# Reading a Nanobody Interface on a Bacterial PIN Domain Protein

The target is a PIN domain-containing protein from Bacteria candidate phyla. PIN domains are a widespread fold, and many of them are nucleases. The binder is a nanobody, a single antibody domain that usually makes contact through three loops, CDR1 to CDR3. All the structures and rankings discussed here were computed, and nothing was measured at the bench. Residues are numbered sequentially along each chain, not by an antibody scheme.

Target sequence: MARVYLDTNFLIDIAEKRDNIRIRDYYQHKIIASSLSFHILAYTFKYKIPSDKLKRLVTYFTVVPLSEDIIQKSLSGPIGDFEDNIQLHSAAVAECDYFLTNDKEILKMKFFGKCEIRNKLNKLT

Starting design: QVKLEESGGGLVQAGGSLRLSCAASGSTSNIHHLGWFRQAPGKEREFVADIDVSRGTTYYADSVKGRFTIYRDNYKNTVYLQMNSLKPEDTAVYYCNAFVKYESGDYWGQGTQVTVSS

Predicted complex (target, then binder):
């Protein structure tokens, strides 16, 4: 069992049933997302509040709050995109083993601290 | 290692009621969500209702909210779906479903047919 951070696009893919990305395929691990990713999901897809769907989805994740510490670190790097830095630092604060993303520029980093950056969990643990 | 047994399906007239039951057995101590999905012919399987077992919180699809009530017997790991004010569009195979903490995939029952005639 690992600690796996799912980026905003993975969260959206799960919520909107895109690309056959399903919560059941990751739930053998502790799955982590940023509170920012839930905001982006709800805002971008214009979810009507209250939303039982999103409230239920939240229960499957450990949600990392957007703290001042994460903000300050994200404004310093490692990359130029503030939102991406928030996600990377959120994964670090949550001590994630893996960071899942399809963002090719983030994938080129290979690692952020101990956190290994991948587009898929290929191996059963 | 979790087994789900459904019962209570059948034929009912529109406006009627049915109660579905799902008994979970086996390694049930880590069940996170326990509830119901349904699938009508030619359609994708869709969420109906479930319970977050640790919090006791219930969730409903918009299409059934106010008409269906999910509740469980804490003593037996059994979940019930009380379906009131049934409509022909509720006709489907209803599947019990369980998500177990830290397990790959989820568990499904064999399904029980609910048919609502006009």
């Amino acid at each position: 069992m690992a600690r796996v951070y799912l980026d905003t696009n993975f969260l959206i893919d799960i919520a909107e049933k895109r690309d056959n990305i399903r919560i059941r395929d990751y739930y053998q691990h502790k799955i982590i997302a940023s509170s920012l990713s839930f905001h982006i999901l709800a805002y971008t897809f214009k979810y009507k509040i209250p939303s039982d769907k999103l409230k239920r989805l939240v229960t499957y994740f450990t949600v990392v709050p957007l703290s001042e510490d994460i903000i300050q670190k994200s404004l310093s790097g490692p990359i130029g995109d503030f939102e991406d830095n928030i996600q990377l630092h959120s994964a670090a604060v949550a001590e994630c083993d893996y960071f899942l993303t399809n963002d090719k520029e983030i994938l080129k980093m290979k690692f952020f601290g101990k956190c290994e950056i991948r587009n898929k969990l290929n191996k059963l643990t | 290692q979790v087994k789900l047994e459904e019962s209570g399906g059948g034929l009912v007239q529109a406006g009627g009621s049915l109660r579905l039951s799902c008994a979970a057995s086996g390694s049930t101590s880590n069940i996170h969500h326990l509830g119901w999905f349904r699938q009508a012919p030619g359609k994708e399987r869709e969420f109906v209702a479930d319970i977050d077992v640790s919090r006791g919180t219930t969730y409903y699809a918009d299409s059934v909210k106010g008409r269906f009530t999910i509740y469980r017997d804490n003593y037996k790991n059994t979940v019930y779906l009380q379906m009131n004010s049934l409509k022909p569009e509720d006709t489907a195979v209803y599947y019990c479903n369980a998500f177990v903490k830290y397990e790959s995939g989820d568990y499904w029952g064999q399904g029980t047919q609910v048919t609502v005639s006009s």

The modelled site combined helical residues (Arg24, Asp52, Lys55, Arg56, Thr59 and Tyr60) with a neighboring stretch around Met1, Tyr27, Gln28 and Lys30. It was rich in positive charge, with Asp52 as an acidic exception, and offered aromatic surface at Tyr27 and Tyr60. In the starting design, CDR1 used His32 and His33 against Tyr27, Arg56, Thr59 and Tyr60. CDR2 placed Asp50 and Tyr59 by Arg56, while CDR3 spread Phe99, Tyr102, Ser104, Gly105 and Asp106 along the stretch from Ile23 to Lys30. Binder framework residues Tyr60 and Lys65 both engaged the target's Asp52. The starting design was the first incumbent.

Design 1. The substitutions were Asp50 to Gln in CDR2 and Tyr102 to Gln in CDR3. Asp50 had formed a salt bridge with the target's Arg56; Tyr102 had lain against Met1 and Lys30, with a backbone hydrogen bond to Tyr27. The design far underperformed the incumbent in silico, and the incumbent stayed. The model found no dependable placement, so new contacts could not be read. Gln carries neither Asp's charge nor Tyr's ring, which may explain the fall, though the two changes were not separated.

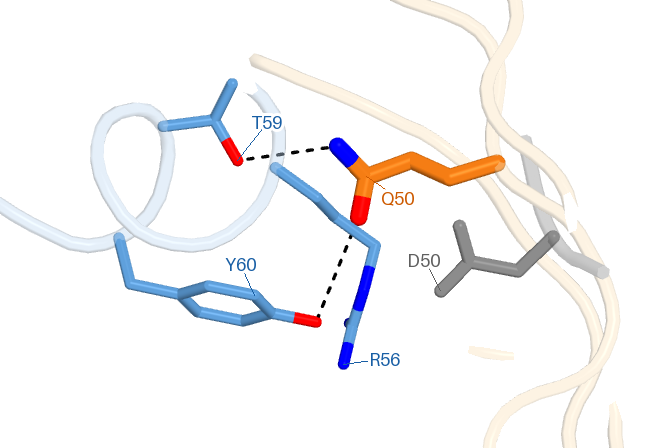
Asp50 to Gln near the target's Arg56, Thr59 and Tyr60, with the old side chain in gray, the new one in orange and the target's residues in blue. The close-ups each come from a single predicted structure, whose polar contacts are dashed; some don't hold up in repeat predictions, and the text doesn't count them.

Design 2. Here His32 in CDR1 became Asn and Tyr102 became His. His32 had hydrogen-bonded to Tyr27 and to the backbone of Thr59, and had also packed against Tyr60. Tyr102 still had the contacts described above. In silico, this pair underperformed by a wide margin and was not carried forward. Again no trustworthy placement emerged. Both new side chains are smaller than the ones they replaced, so lost contact area is a possible cause, but neither change can be blamed alone.

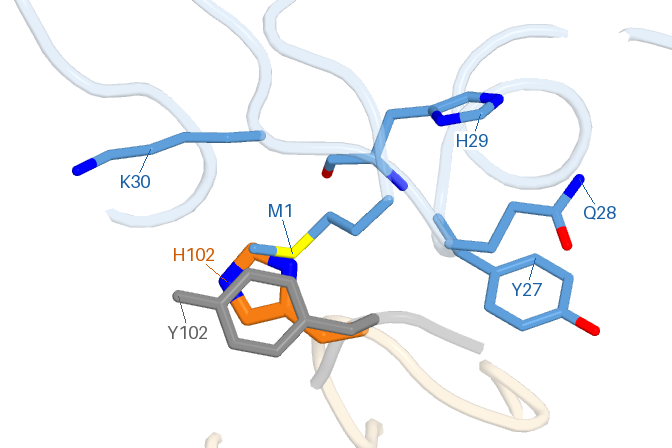
Tyr102 to His near the target's Met1, Tyr27, Gln28, His29 and Lys30.

Design 3. Two CDR3 substitutions came together: Val100 to Leu and Ser104 to Trp. Val100 had only grazed the target's Tyr27, while Ser104 had rested on Gln28. Far from matching the incumbent, the design underperformed heavily in silico, and the incumbent remained. The predicted complex was too uncertain to show what the new residues touched. Trp is much bulkier than Ser and may have been hard to fit, but the pairing leaves this open.

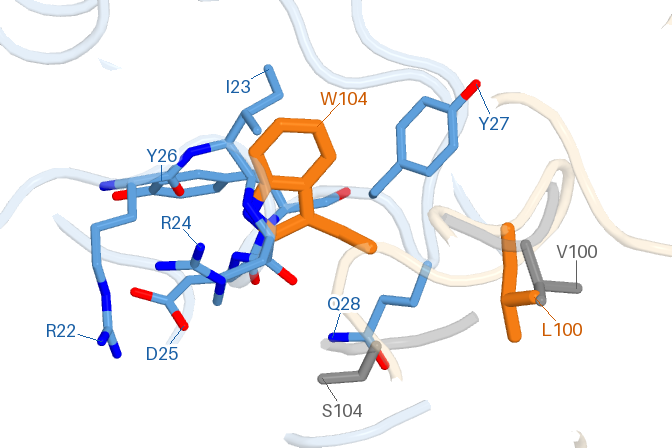
Val100 to Leu and Ser104 to Trp, laid onto the earlier design's pose, near target residues Arg22 to Gln28.

Design 4. A single substitution in CDR2 changed Asp52 to Glu. Asp52 had made only a glancing contact with the target's Thr59. This design outperformed the incumbent in silico and took its place. Glu52 now packed against Thr59. Glu keeps the negative charge but is longer, which probably let it reach this neighbor.

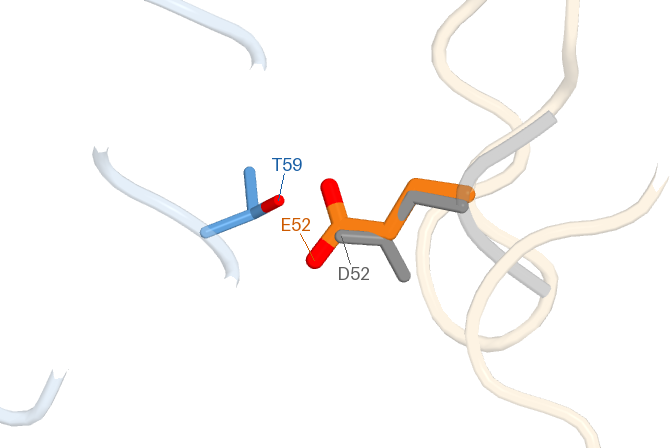
Asp52 to Glu near the target's Thr59.

Design 5. With Glu52 in place, Asp50 was changed to Ser and Tyr59 to Phe. Asp50 still held its salt bridge with Arg56, and Tyr59 packed against Lys55 and Arg56. The design underperformed in silico, so the incumbent was kept. Ser50 made only slight contact with Arg56. Phe59 kept both of Tyr59's neighbors and added Thr59, while Tyr102 lost its contact with Lys30. The missing charge at position 50 is a likely cost, though the pair does not prove it.

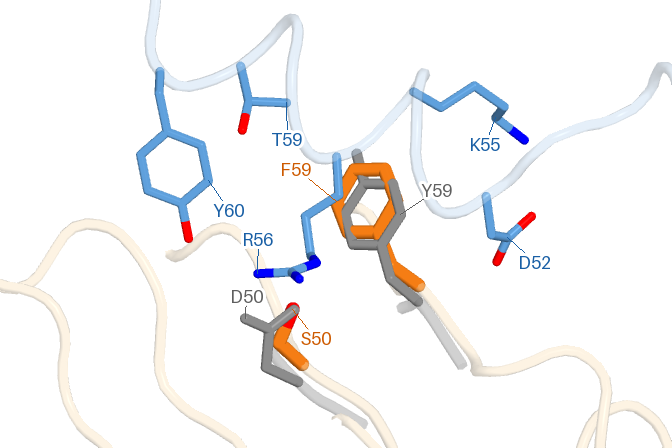
Asp50 to Ser and Tyr59 to Phe near the target's Asp52, Lys55, Arg56, Thr59 and Tyr60.

Design 6. Asp50 was changed to Asn and Tyr102 to Arg. The first had paired its charge with the target's Arg56, and the second had packed against Met1 and Lys30. The result fell far below the incumbent in silico, which therefore stood. No reliable arrangement was predicted. Asn removes a negative charge and Arg adds a positive one, a poor match for a site already rich in Arg and Lys, but the two effects were mixed here.

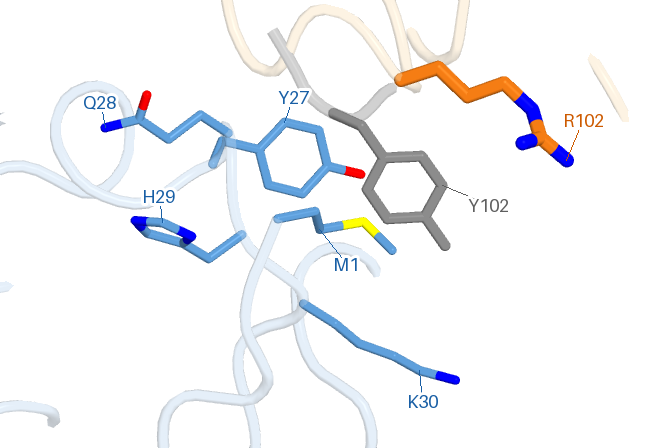
Tyr102 to Arg, laid onto the earlier design's pose, near the target's Met1, Tyr27, Gln28, His29 and Lys30.

Design 7. The CDR3 substitutions were Phe99 to Gln and Gly105 to Met. Phe99 had packed among the target's Ile23, Arg24, Tyr27 and Tyr60, and Gly105 had shared a backbone hydrogen bond with Arg24. In silico the design greatly underperformed, leaving the incumbent unchanged. Its contacts could not be assigned with confidence. Swapping an aromatic ring for a polar chain plausibly weakened the predicted packing, while Met put a side chain where there had been none. Their shares are unknown.

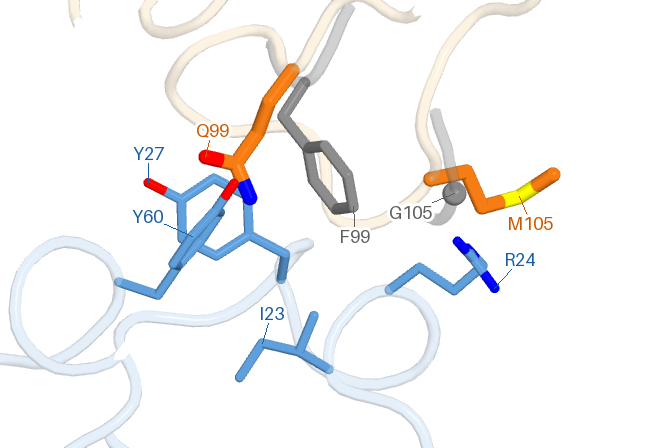
Phe99 to Gln and Gly105 to Met, laid onto the earlier design's pose, near the target's Ile23, Arg24, Tyr27 and Tyr60.

Design 8. Tyr59 became Trp and Ser104 became Glu. Tyr59 had packed against the target's Lys55 and Arg56, and Ser104 against Gln28. The incumbent held its place, as this design underperformed it by a large margin in silico. The model did not commit to a binding arrangement. Trp is still aromatic and Glu is negatively charged, so simple chemistry gives no clear reason for the drop.

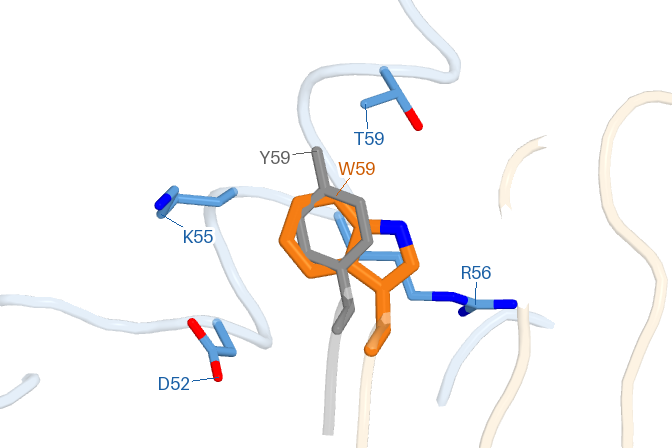
Tyr59 to Trp near the target's Asp52, Lys55, Arg56 and Thr59.

Design 9. Asp50 was replaced by Leu and Gly105 by Asp. The old residues had supplied, respectively, the salt bridge to Arg56 and the backbone hydrogen bond with Arg24. A steep loss followed: the design far underperformed in silico, and the incumbent continued. No usable contact picture came with it. Leu cannot pair with a charged Arg, which may have contributed, but the change at Gly105 was present too.

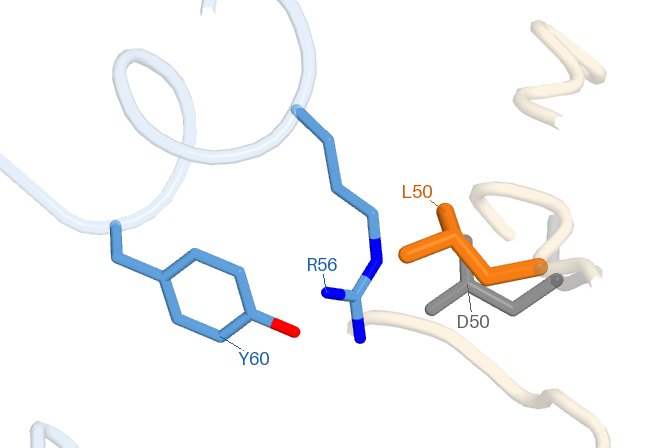
Asp50 to Leu, laid onto the earlier design's pose, near the target's Arg56 and Tyr60.

Design 10. Tyr59 was changed to Val and Ser104 to Gly. As before, Tyr59 had packed against Lys55 and Arg56, and Ser104 against Gln28. This design, too, underperformed strongly in silico and was set aside. The predicted placement was again unreliable. Val lacks Tyr's broad ring, so reduced packing is a reasonable inference, with the contribution of Gly104 unresolved.

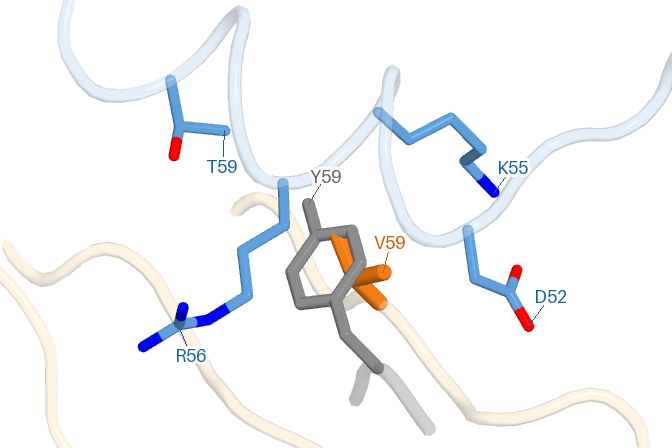
Tyr59 to Val near the target's Asp52, Lys55, Arg56 and Thr59.

Design 11. Tyr102 to Arg was now tried alone. The Tyr had packed against the target's Met1 and Lys30. The design underperformed in silico, though less severely than when Asp50 had also become Asn, and the incumbent stayed. Arg102 kept Met1 but lost Lys30, perhaps because like charges repel. Elsewhere, His32 lost its contacts with Tyr27, and Phe99 lost Ile23. The comparison with Design 6 ties the further predicted drop there to the addition of Asn50.

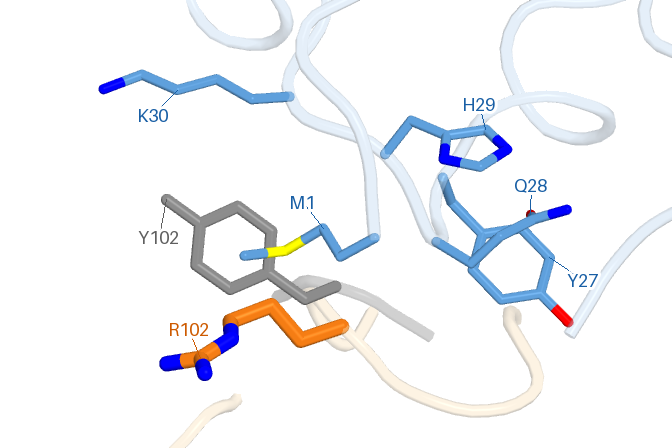
Tyr102 to Arg near the target's Met1, Tyr27, Gln28, His29 and Lys30.

Design 12. Glu52 went back to Asp, and Lys101 in CDR3 became Pro. Glu52 had packed against Thr59, while Lys101 had just brushed Tyr27. The design outperformed the incumbent in silico and replaced it. Asp52 and Pro101 themselves made only slight contacts. Elsewhere, Asp50 gained a salt bridge with Arg24, Asn97 a hydrogen bond to Arg24, and Tyr102 packing against His29. The losses at His32 and Phe99 matched those in Design 11, so they need not be decisive. The added charge pairing may have helped, but neither substitution can be credited alone.

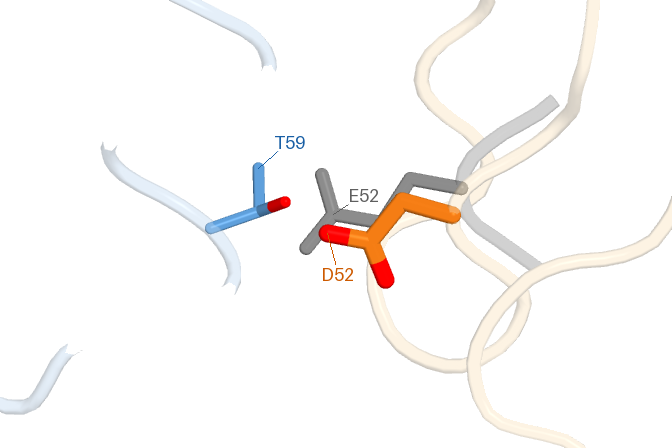
Glu52 to Asp near the target's Thr59.

Design 13. Gly105 was changed to Arg and the adjacent Asp106 to Leu. In the new incumbent, Gly105 lightly touched Tyr27, and Asp106 formed a salt bridge with Arg24. The design far underperformed in silico, and the incumbent was retained. Its interface could not be resolved. The pair replaced a negative charge near Arg24 with a greasy side chain and added a positive charge next door, a plausible reason for the loss.

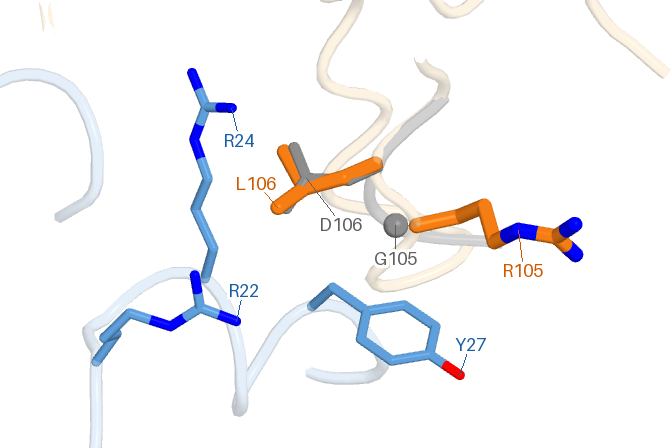
Gly105 to Arg and Asp106 to Leu, laid onto the earlier design's pose, near the target's Arg22, Arg24 and Tyr27.

Design 14. Arg55 in CDR2 became Tyr, and Val100 became Thr. Arg55 had only grazed the target's Thr59, and Val100 had no steady partner. In silico the design underperformed, and the incumbent kept its position. Tyr55 had no lasting contact and Thr100 merely brushed Tyr27, while His32 lost its hydrogen bond to the backbone of Thr59. That loss may account for part of the result, but the contacts do not show which substitution caused it.

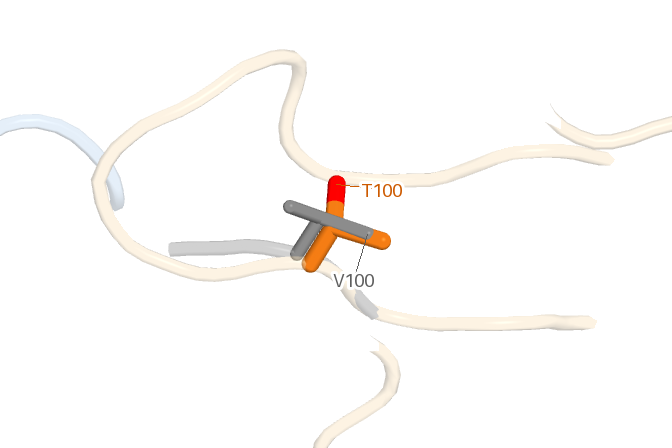
Val100 to Thr, with no target residue close enough to be drawn.

Design 15. Tyr59 to Asp was a lone substitution. The Tyr had packed against the target's Lys55, Arg56 and Thr59. The design underperformed the incumbent by a wide margin in silico and was not kept. No clear placement was predicted. Asp might have been expected to suit the neighboring Lys and Arg, so the likelier problem is the loss of a large aromatic surface.

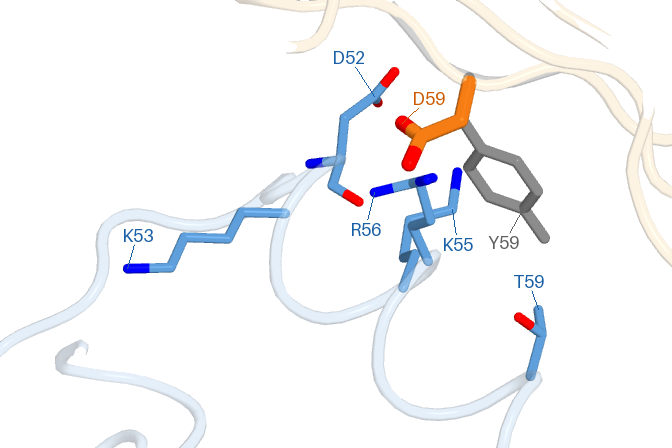
Tyr59 to Asp, laid onto the earlier design's pose, near the target's Asp52, Lys53, Lys55, Arg56 and Thr59.

Design 16. Asp52 was changed to Asn and Pro101 to Arg. Both old residues had made only marginal contact, with the target's Thr59 and Tyr27 respectively. Even so, the design far underperformed in silico, and the incumbent survived. The new arrangement was too uncertain to interpret. Such light contacts do not explain so large a drop.

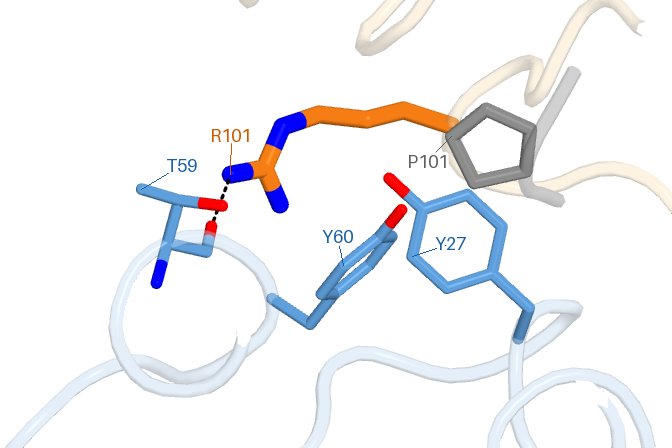
Pro101 to Arg near the target's Tyr27, Thr59 and Tyr60.

Design 17. Gly105 to Ser was tested by itself. Gly105 had done little more than touch the target's Tyr27. The design markedly underperformed in silico, by a large margin, and the incumbent was unchanged. Once more, the model gave no firm placement. Ser is among the smallest replacements available, which suggests that there was little room for any side chain here.

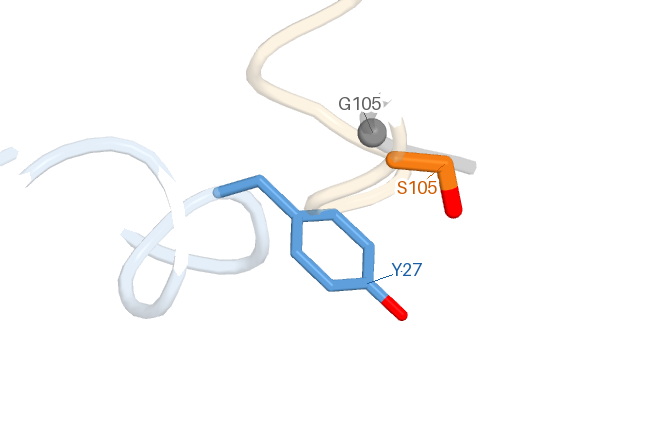
Gly105 to Ser, laid onto the earlier design's pose, near the target's Tyr27.

Design 18. Tyr59 and Tyr102 both became Phe. Tyr59 had packed against Lys55, Arg56 and Thr59; Tyr102 had packed against Met1, His29 and Lys30, with its backbone hydrogen bond to Tyr27. The design outperformed the incumbent in silico and became the new one. Every one of those contacts was retained. Phe keeps the ring but drops the polar hydroxyl, which may suit these packed positions, although the two gains were not separated.

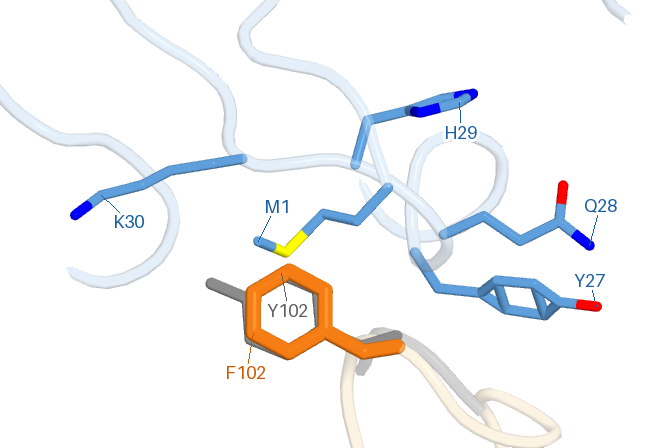
Tyr102 to Phe near the target's Met1, Tyr27, Gln28, His29 and Lys30.

The last incumbent was the best design overall, and it was predicted to far outperform the starting design. It differed from the start by Phe59, Pro101 and Phe102; position 52 had returned to Asp.

Final design: QVKLEESGGGLVQAGGSLRLSCAASGSTSNIHHLGWFRQAPGKEREFVADIDVSRGTTFYADSVKGRFTIYRDNYKNTVYLQMNSLKPEDTAVYYCNAFVPFESGDYWGQGTQVTVSS

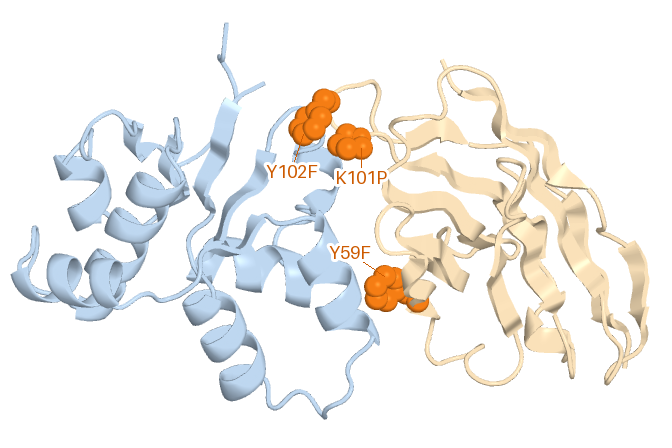
The whole final complex, with the target in pale blue, the binder in pale orange and the side chains that differ from the start as orange spheres.

What does this target want from a binder? The predictions favor negative charge facing its Arg residues. Binder Asp50 paired with Arg24 and Arg56 in the final model, and all four uncharged replacements sat in designs that lost. Asp106 also paired with Arg24, though it was tested only once, alongside a change at Gly105.

Positions 59 and 102 favor flat aromatic side chains, with Phe at both in the best design. Asp59 and Arg102 each lost when tried alone. An aromatic ring may not be sufficient, since Trp59 also lost, though together with Glu104. Phe99 and His32 appear to support the packing around Tyr27, Thr59 and Tyr60, but each was changed only once, in a pair.

Position 105 favors Gly: Ser lost heavily alone, and Met, Asp and Arg lost in pairs. Ser104 is less certain, because its three replacements always came with another change. Position 52 is also unsettled, as both Glu and Asp appeared in winning designs, and Pro101 was never isolated from the return to Asp52. His33, Phe47, Tyr60, Lys65 and Asn97 made modelled contacts but were never varied, so keeping them is simply the cautious choice.

In short, the predictions favor keeping the acid at position 50, aromatic rings at 59 and 102, and Gly at 105, and avoiding extra positive charge at position 102, beside Lys30.